Mutating a minibinder against a Streptomyces anti-sigma factor antagonist

Target sequence: MPFSQLTVHRHDRRNRALITLAGEIDLESAPLVRGSLERCLRDGIRTIDVDLTRVTFCDCSGLNAFLHAAQQTTMAGGTLRLHHPPTTLAQILDLTGCQFLLLGLPFGHVPPPVGDTPAAPRPAPPHRSVPLAPVLSGNVR

Starting binder, 90 residues: SFEDLPPEERLLFRIKRRAAFLFLLEFAKARRARLGLAAFEPFTAAEREEFKRFLRAKLREHFRRDGVEVDEEIIREVLAHGEETLRNLQ

The two are predicted to dock like this:
């Protein structure tokens, strides 16, 4: 079901955390992302790296969660960086100009998903071409 | 509220919001390329109407391609999500 489609794993080393996300980030799951990142800051983490390799979808709700967390992290004197964003997030970042803040890239440049990512982060066609069969038939998973 | 909906209805809601979002990204990317914009600019009223026409046409195309009758209620709901998403992007 929608909520169970995002998992969060956290691995700490000193004042650094690697947050590994898998699944989909949308209106339902964005609060889980925001809460996980806020907990890092409460725990004294100053460097947060978010691995999005296994994230297959991220919309404006997800972007807003990351932007909020980045602001909070900066206010605490730390850094937040996203790695291997899914295509939808990369597109939003490019459209909004947020890639410098969240990916550490020069303004106006969005790299392709890192070419050394295993298994290409691009999900199969669903994100480029909206699969409407479930919506049209009323038979949704 | 959303959490009170049956699981199938929550999934349908998520799919409709996702469809609206993905078509908005497609439209916005094409618009930026056509206008030569370096970054996102808020849509004008005319552009918001153009986006709604684009979204309606895309949805009807998908209904026909999948061989199902066009469901105007689904189209209306996806349009509403598209307008909400556009407001949140601006």
């Amino acid at each position: 079901m929608p909520f169970s489609q995002l998992t969060v794993h956290r691995h700490d080393r000193r004042n650094r955390a690697l947050i590994t996300l898998a699944g989909e980030i949308d209106l339902e799951s964005a609060p889980l992302v925001r809460g996980s990142l806020e907990r890092c800051l409460r725990d004294g983490i100053r460097t947060i790296d978010v691995d999005l390799t296994r994230v297959t979808f991220c919309d404006c709700s997800g972007l807003n969660a990351f932007l909020h967390a980045a602001q909070q992290t900066t206010m605490a004197g730390g850094t937040l960086r996203l790695h291997h964003p899914p295509t939808t997030l990369a597109q939003i970042l490019d459209l909004t100009g947020c890639q410098f803040l969240l990916l550490g890239l020069p303004f106006g440049h969005v790299p392709p998903p890192v070419g050394d990512t295993p298994a290409a982060p691009r999900p199969a066609p669903p994100h480029r071409s909206v699969p409407l069969a479930p919506v049209l038939s009323g038979n949704v998973r | 509220s959303f959490e009170d909906l049956p699981p199938e209805e929550r999934l349908l809601f998520r799919i409709k919001r996702r469809a609206a979002f993905l078509f908005l990204l497609e439209f916005a990317k094409a618009r930026r390329a056509r206008l030569g914009l370096a970054a996102f600019e808020p849509f004008t009223a005319a552009e918001r109407e153009e986006f709604k026409r684009f979204l309606r046409a895309k949805l009807r195309e998908h209904f026909r391609r999948d061989g199902v009758e066009v469901d105007e209620e689904i189209i209306r709901e996806v349009l509403a999500h598209g307008e909400e998403t556009l407001r949140n992007l601006q």

The site on this anti-sigma factor antagonist combined a largely hydrophobic patch (Phe57, Cys60, Thr88, Ile92, Leu95) with acidic residues (Glu24, Glu28, Asp94). The binder's first helix lay across it. All structures and outcomes here were computed, and none was measured.

The first candidate changed binder Ala19 to Lys, and predicted affinity rose. Neither residue held a steady target contact, so the benefit may have been indirect. The pose shifted, bringing binder Arg18 against target Phe3 and binder Lys29 against target Leu95, while binder Thr85 gained a hydrogen bond to target Asn64. Lys19 was carried forward.

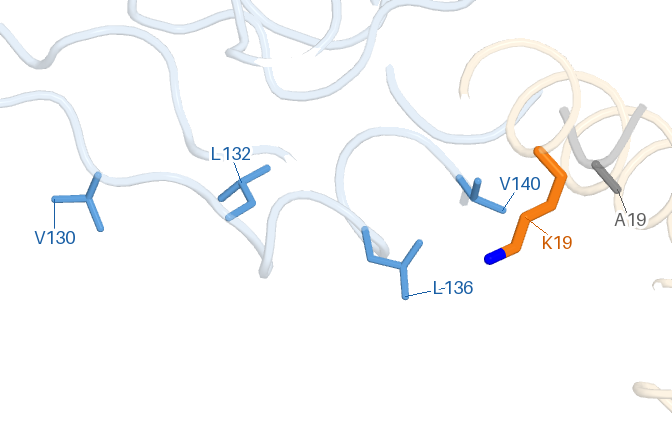
Ala19 to Lys near target Leu132 and Leu136, with the old side chain gray, the new one orange and target residues blue. Each close-up shows one of several predicted models, with close polar atoms joined by dashes; some don't hold up in repeat predictions, and the text doesn't count them.

Arg17 to Glu, Ala28 to Gly and Ala33 to Tyr together lowered predicted affinity sharply, leaving no reliable pose. Arg17 had rested on target Leu27 and Ala28 on target Leu95, while Ala33 had no steady partner. A negative charge near an acidic surface or a helix-loosening glycine could have been responsible.

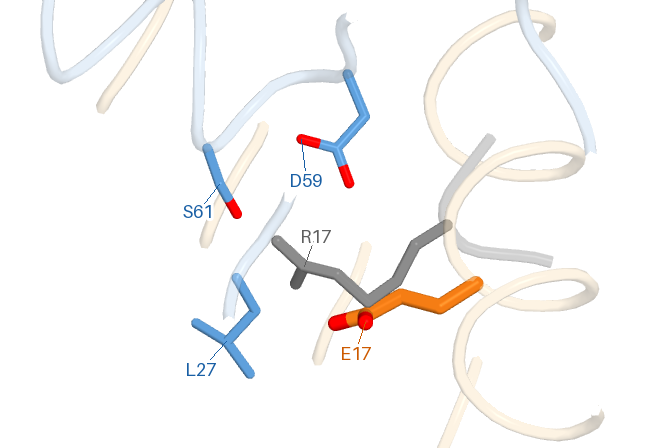
Arg17 to Glu, overlaid on the earlier pose, with target Leu27, Asp59 and Ser61.

With Phe21 to Met, predicted affinity fell steeply. The ring had touched target Asp59, Cys60, Thr88 and Ile92. In a shifted pose, methionine reached target Phe57, Asp59 and Cys60 but lost Thr88 and Ile92, suggesting that a broad ring spanned the patch better than a flexible chain.

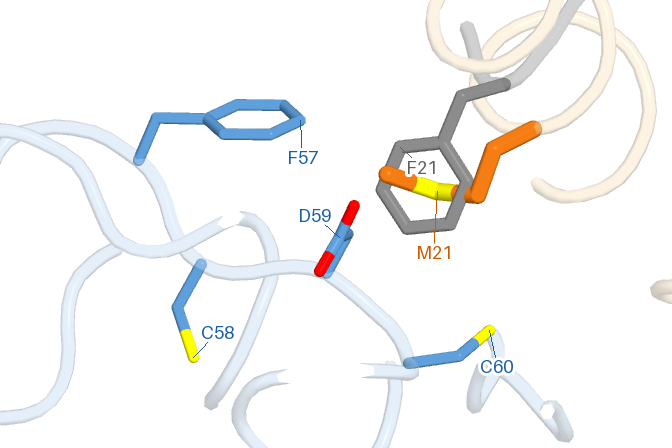
Phe21 to Met, with the old binder overlaid on the new pose, beside target Phe57, Asp59 and Cys60.

Leu25 to Met also had a strongly negative predicted effect. Leucine had lain against target Thr88 and Gln91, whereas methionine met target Ile92 and Leu95 as the pose moved. Its greater length may have disturbed the seating of the helix.

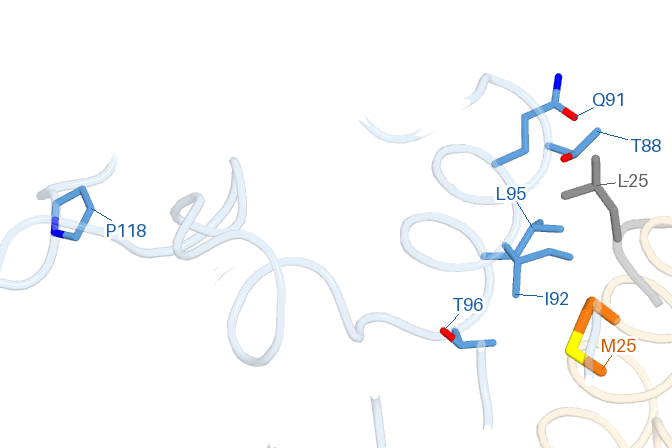
Leu25 to Met with target Thr88, Gln91, Ile92 and Leu95.

A candidate pairing Arg18 to Ile with Glu84 to Tyr had much lower predicted affinity and could not be placed confidently. Arg18 had formed a salt bridge with target Glu24 and leaned on target Phe3 and Phe57, while Glu84 only grazed target Asn64. Losing Arg18 seemed the likelier cause, though the pair did not isolate it.

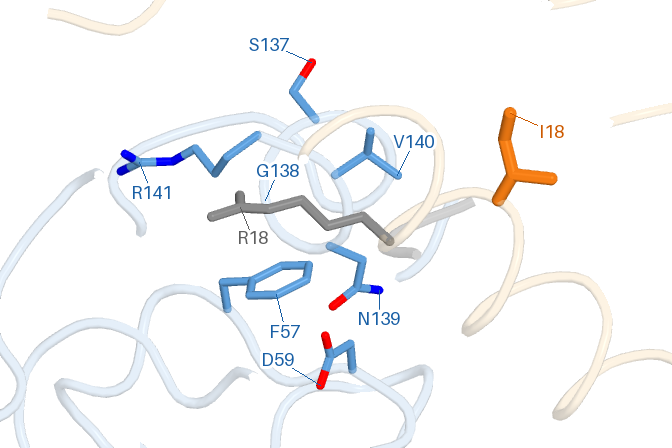
Arg18 to Ile, overlaid on the earlier pose, with target Phe57 and Asp59.

Predicted affinity dropped far with Lys19 to Phe and Thr85 to Ser. The binder took a different pose, in which Phe19 brushed target Leu136 and Ser85 only skimmed target Cys60. Threonine's contact with target Leu63 and hydrogen bond to target Asn64 were gone, but either mutation could have moved the binder.

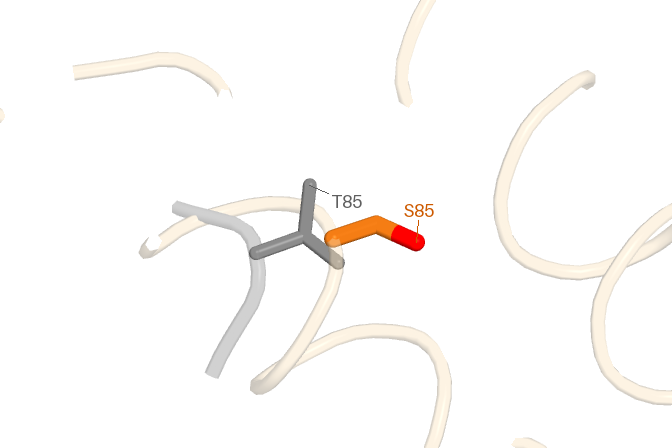
Thr85 to Ser, with the old binder overlaid on the new pose and no target residue near enough to draw.

Arg32 to Trp with Leu89 to His brought a large fall in predicted affinity and no dependable pose. Arg32 had touched target Leu95, and Leu89 had nestled among target Leu67, Thr96 and Cys98. Polar histidine may have suited that nonpolar spot poorly, or tryptophan may have been too bulky.

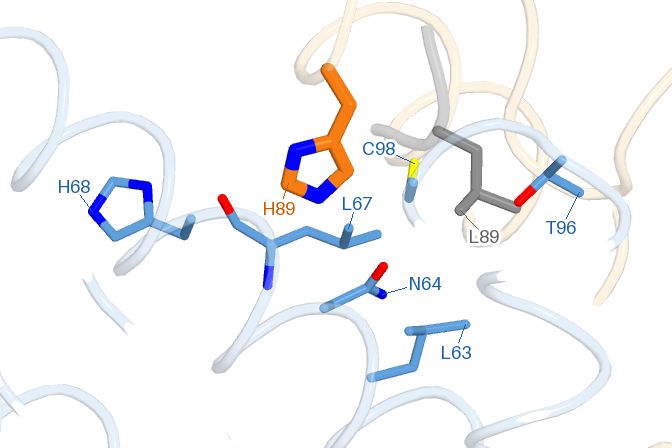
Leu89 to His, overlaid on the earlier pose, with target Leu67, Thr96 and Cys98.

Ile15 to Gly, Leu25 to Asn and Arg32 to Gln left predicted affinity about level. Position 15 had no steady contact either way, Asn25 traded target Thr88 and Gln91 for Ile92, and Gln32 stayed on target Leu95. The pose shifted, and new contacts, including a salt bridge from binder Glu84 to target Arg34, may have offset the loss of others, including that from binder Arg14 to target Asp26. The mutations were not kept.

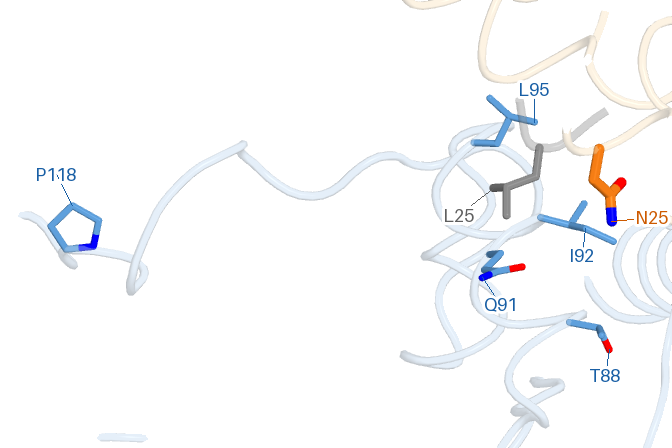
Leu25 to Asn with target Thr88, Gln91 and Ile92.

Arg18 to Tyr, on its own, sent predicted affinity far lower, with no credible pose. Tyrosine offered a ring for target Phe3 and Phe57 but no charge for target Glu24, which suggested that nonpolar contact alone was insufficient here.

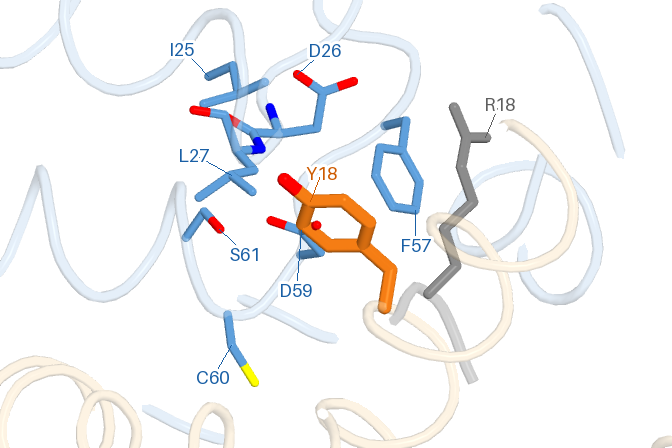
Arg18 to Tyr, overlaid on the earlier pose, with target Asp26, Phe57 and Asp59.

For Arg18 to Pro with Ala33 to Glu, the predicted effect was heavily negative and the pose again uncertain. Ala33 had made no steady contact. Proline removed the charge that paired with target Glu24 and probably strained the helix as well.

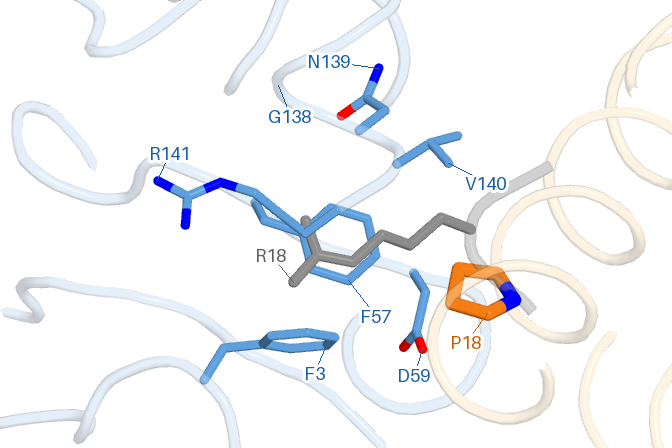
Arg18 to Pro, overlaid on the earlier pose, with target Phe3, Phe57 and Asp59.

The candidate with Arg14 to Leu and Asn88 to Met showed far lower predicted affinity and no trustworthy pose. Arg14 had touched target Phe3 and paired with target Asp26, while Asn88 had hydrogen-bonded to target Asn64 beside target Leu67. Both replacements removed polar groups, and their effects could not be separated.

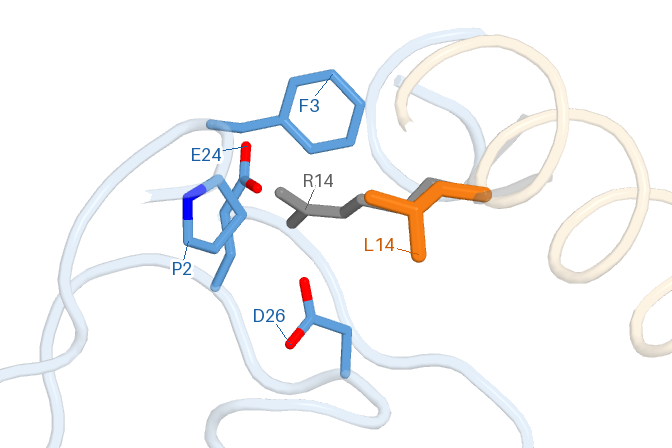
Arg14 to Leu, overlaid on the earlier pose, with target Phe3, Glu24 and Asp26.

Ala38 to Arg and Phe40 to Leu raised predicted affinity. In this binder loop, Arg38 lightly touched target Asp94, where alanine had no steady contact. Leu40 kept phenylalanine's contact with target Leu95 and added a backbone-to-backbone hydrogen bond to it. The loop may have seated better, although the shifted pose parted binder Arg18 from target Phe3 and binder Asn88 from target Leu67. This became the best design so far.

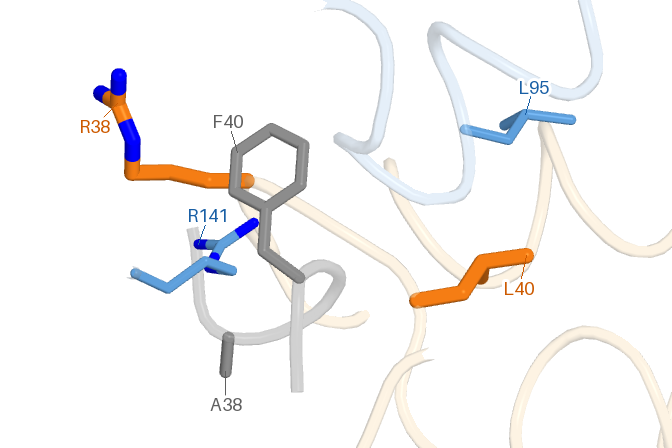
Phe40 to Leu and Ala38 to Arg, with the old binder overlaid on the new pose, near target Leu95 and Arg141.

Phe21 to Lys cut predicted affinity severely, and the placement became unreliable. The ring had covered target Phe57, Asp59, Cys60, Thr88 and Ile92. Like methionine, lysine lacked its breadth, and it also brought a charge to a mostly nonpolar patch.

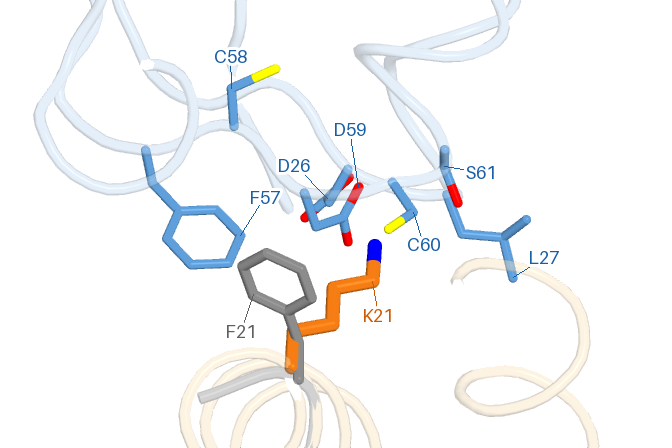
Phe21 to Lys, overlaid on the earlier pose, with target Phe57, Asp59 and Cys60.

Predicted affinity was much lower with Arg17 to Lys, Arg18 to Lys and Leu24 to Ile. Lys18 retained target Glu24 and Phe57, but Lys17 lost target Leu27 and the salt bridge to target Glu28. Binder position 24 had no steady contact before or after. The pose moved, and binder Leu40 lost its backbone hydrogen bond. Preserving the charges had not been enough in this combination.

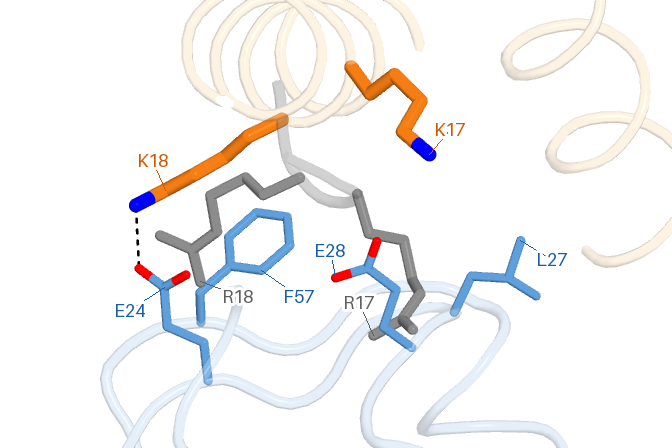
Arg18 to Lys and Arg17 to Lys with target Glu24, Leu27, Glu28 and Phe57.

Combining Ala39 to Gly, Leu40 to Arg and Glu84 to Asp made predicted affinity fall substantially. All three positions lost their target partners: Thr96, Leu95 and Asn64, respectively. In the shifted pose, binder Arg32 also lost its salt bridge to target Asp94. A looser, more polar loop and a shorter acid could each have contributed.

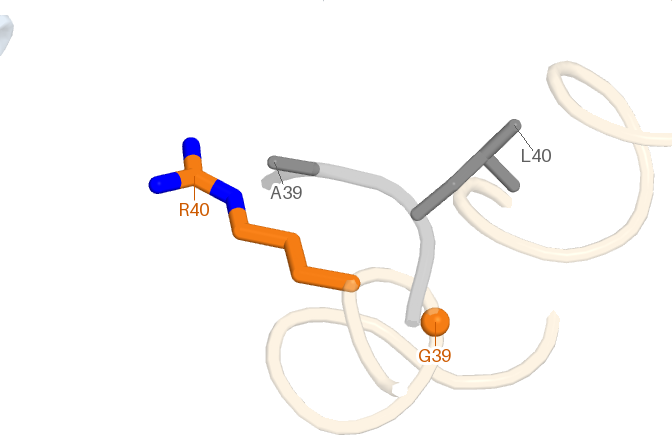
Leu40 to Arg and Ala39 to Gly, with the old binder overlaid on the new pose and no target residue near enough to draw.

With Phe13 to Arg, Leu37 to Glu and Ala57 to Glu, predicted affinity was higher. None of the old residues had a steady target contact, and of the new ones only Glu37 brushed the target, at Pro113 and Val114, so direct contacts explained little. As the pose shifted, binder Arg10 gained target Phe3 and a salt bridge to target Glu28, and binder Arg17 paired with target Asp59, while binder Arg32 let go of target Asp94. All three mutations were carried forward.

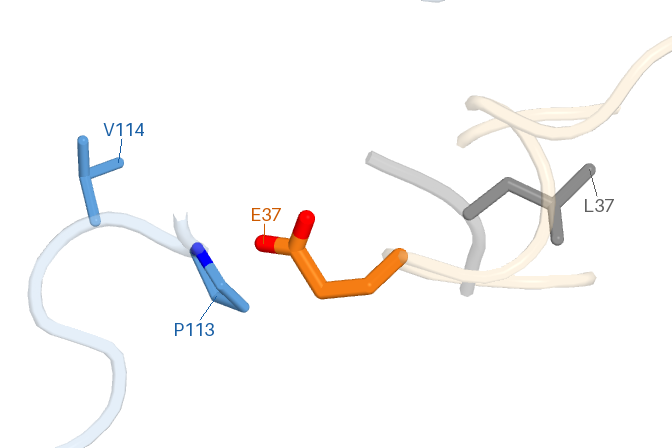
Leu37 to Glu, with the old binder overlaid on the new pose, beside target Pro113 and Val114.

Leu22 to His left predicted affinity essentially unchanged. Leucine had only grazed target Thr88 and histidine found no steady partner, so there was probably little to lose. Binder Arg32 regained a hydrogen bond to the backbone of target Asp94, but Leu22 was retained.

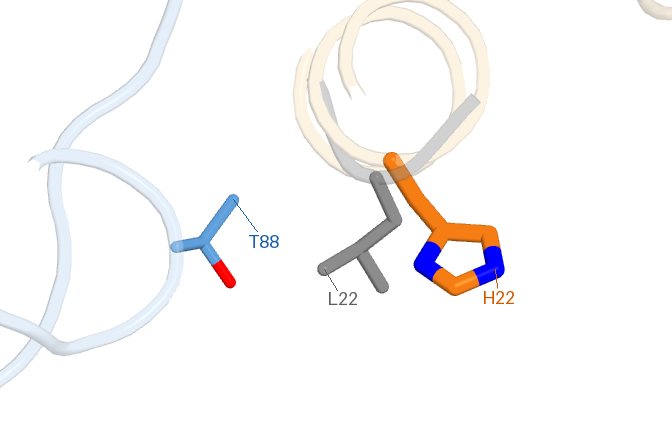
Leu22 to His with target Thr88.

The best design overall carried Phe13 to Arg, Ala19 to Lys, Leu37 to Glu, Ala38 to Arg, Phe40 to Leu and Ala57 to Glu. Its predicted affinity was far higher than at the start, and its interface was modelled confidently.

Final binder: SFEDLPPEERLLRRIKRRKAFLFLLEFAKARRARLGERALEPFTAAEREEFKRFLREKLREHFRRDGVEVDEEIIREVLAHGEETLRNLQ

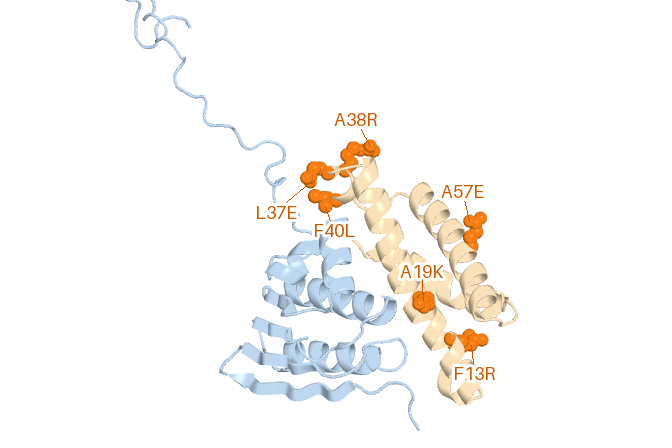
The final complex, with the target pale blue, the binder pale orange and side chains that differ from the start as orange spheres.

The predictions favored a broad aromatic ring at binder position 21, spanning target Cys60, Thr88 and Ile92, and arginines at binder positions 10, 17 and 18, facing target Glu28, Asp59 and Glu24. Binder Leu25, Ala28, Lys29 and Arg32 continued the interface toward target Leu95, with binder Leu40 nearby at target Gly97. Polar Thr85 and Asn88 on the binder hydrogen-bonded to target Asn64, and hydrophobic binder Leu89 covered target Leu67, Thr96 and Cys98, though these three were only ever mutated in combinations.

The clearest things to avoid were Met or Lys at binder position 21, Met at 25 and Tyr at 18, and every other candidate that replaced Arg18 also fared poorly. The predicted gains came from keeping the central contacts while changing the loop beside target Leu95 and placing charged side chains at positions with little direct contact.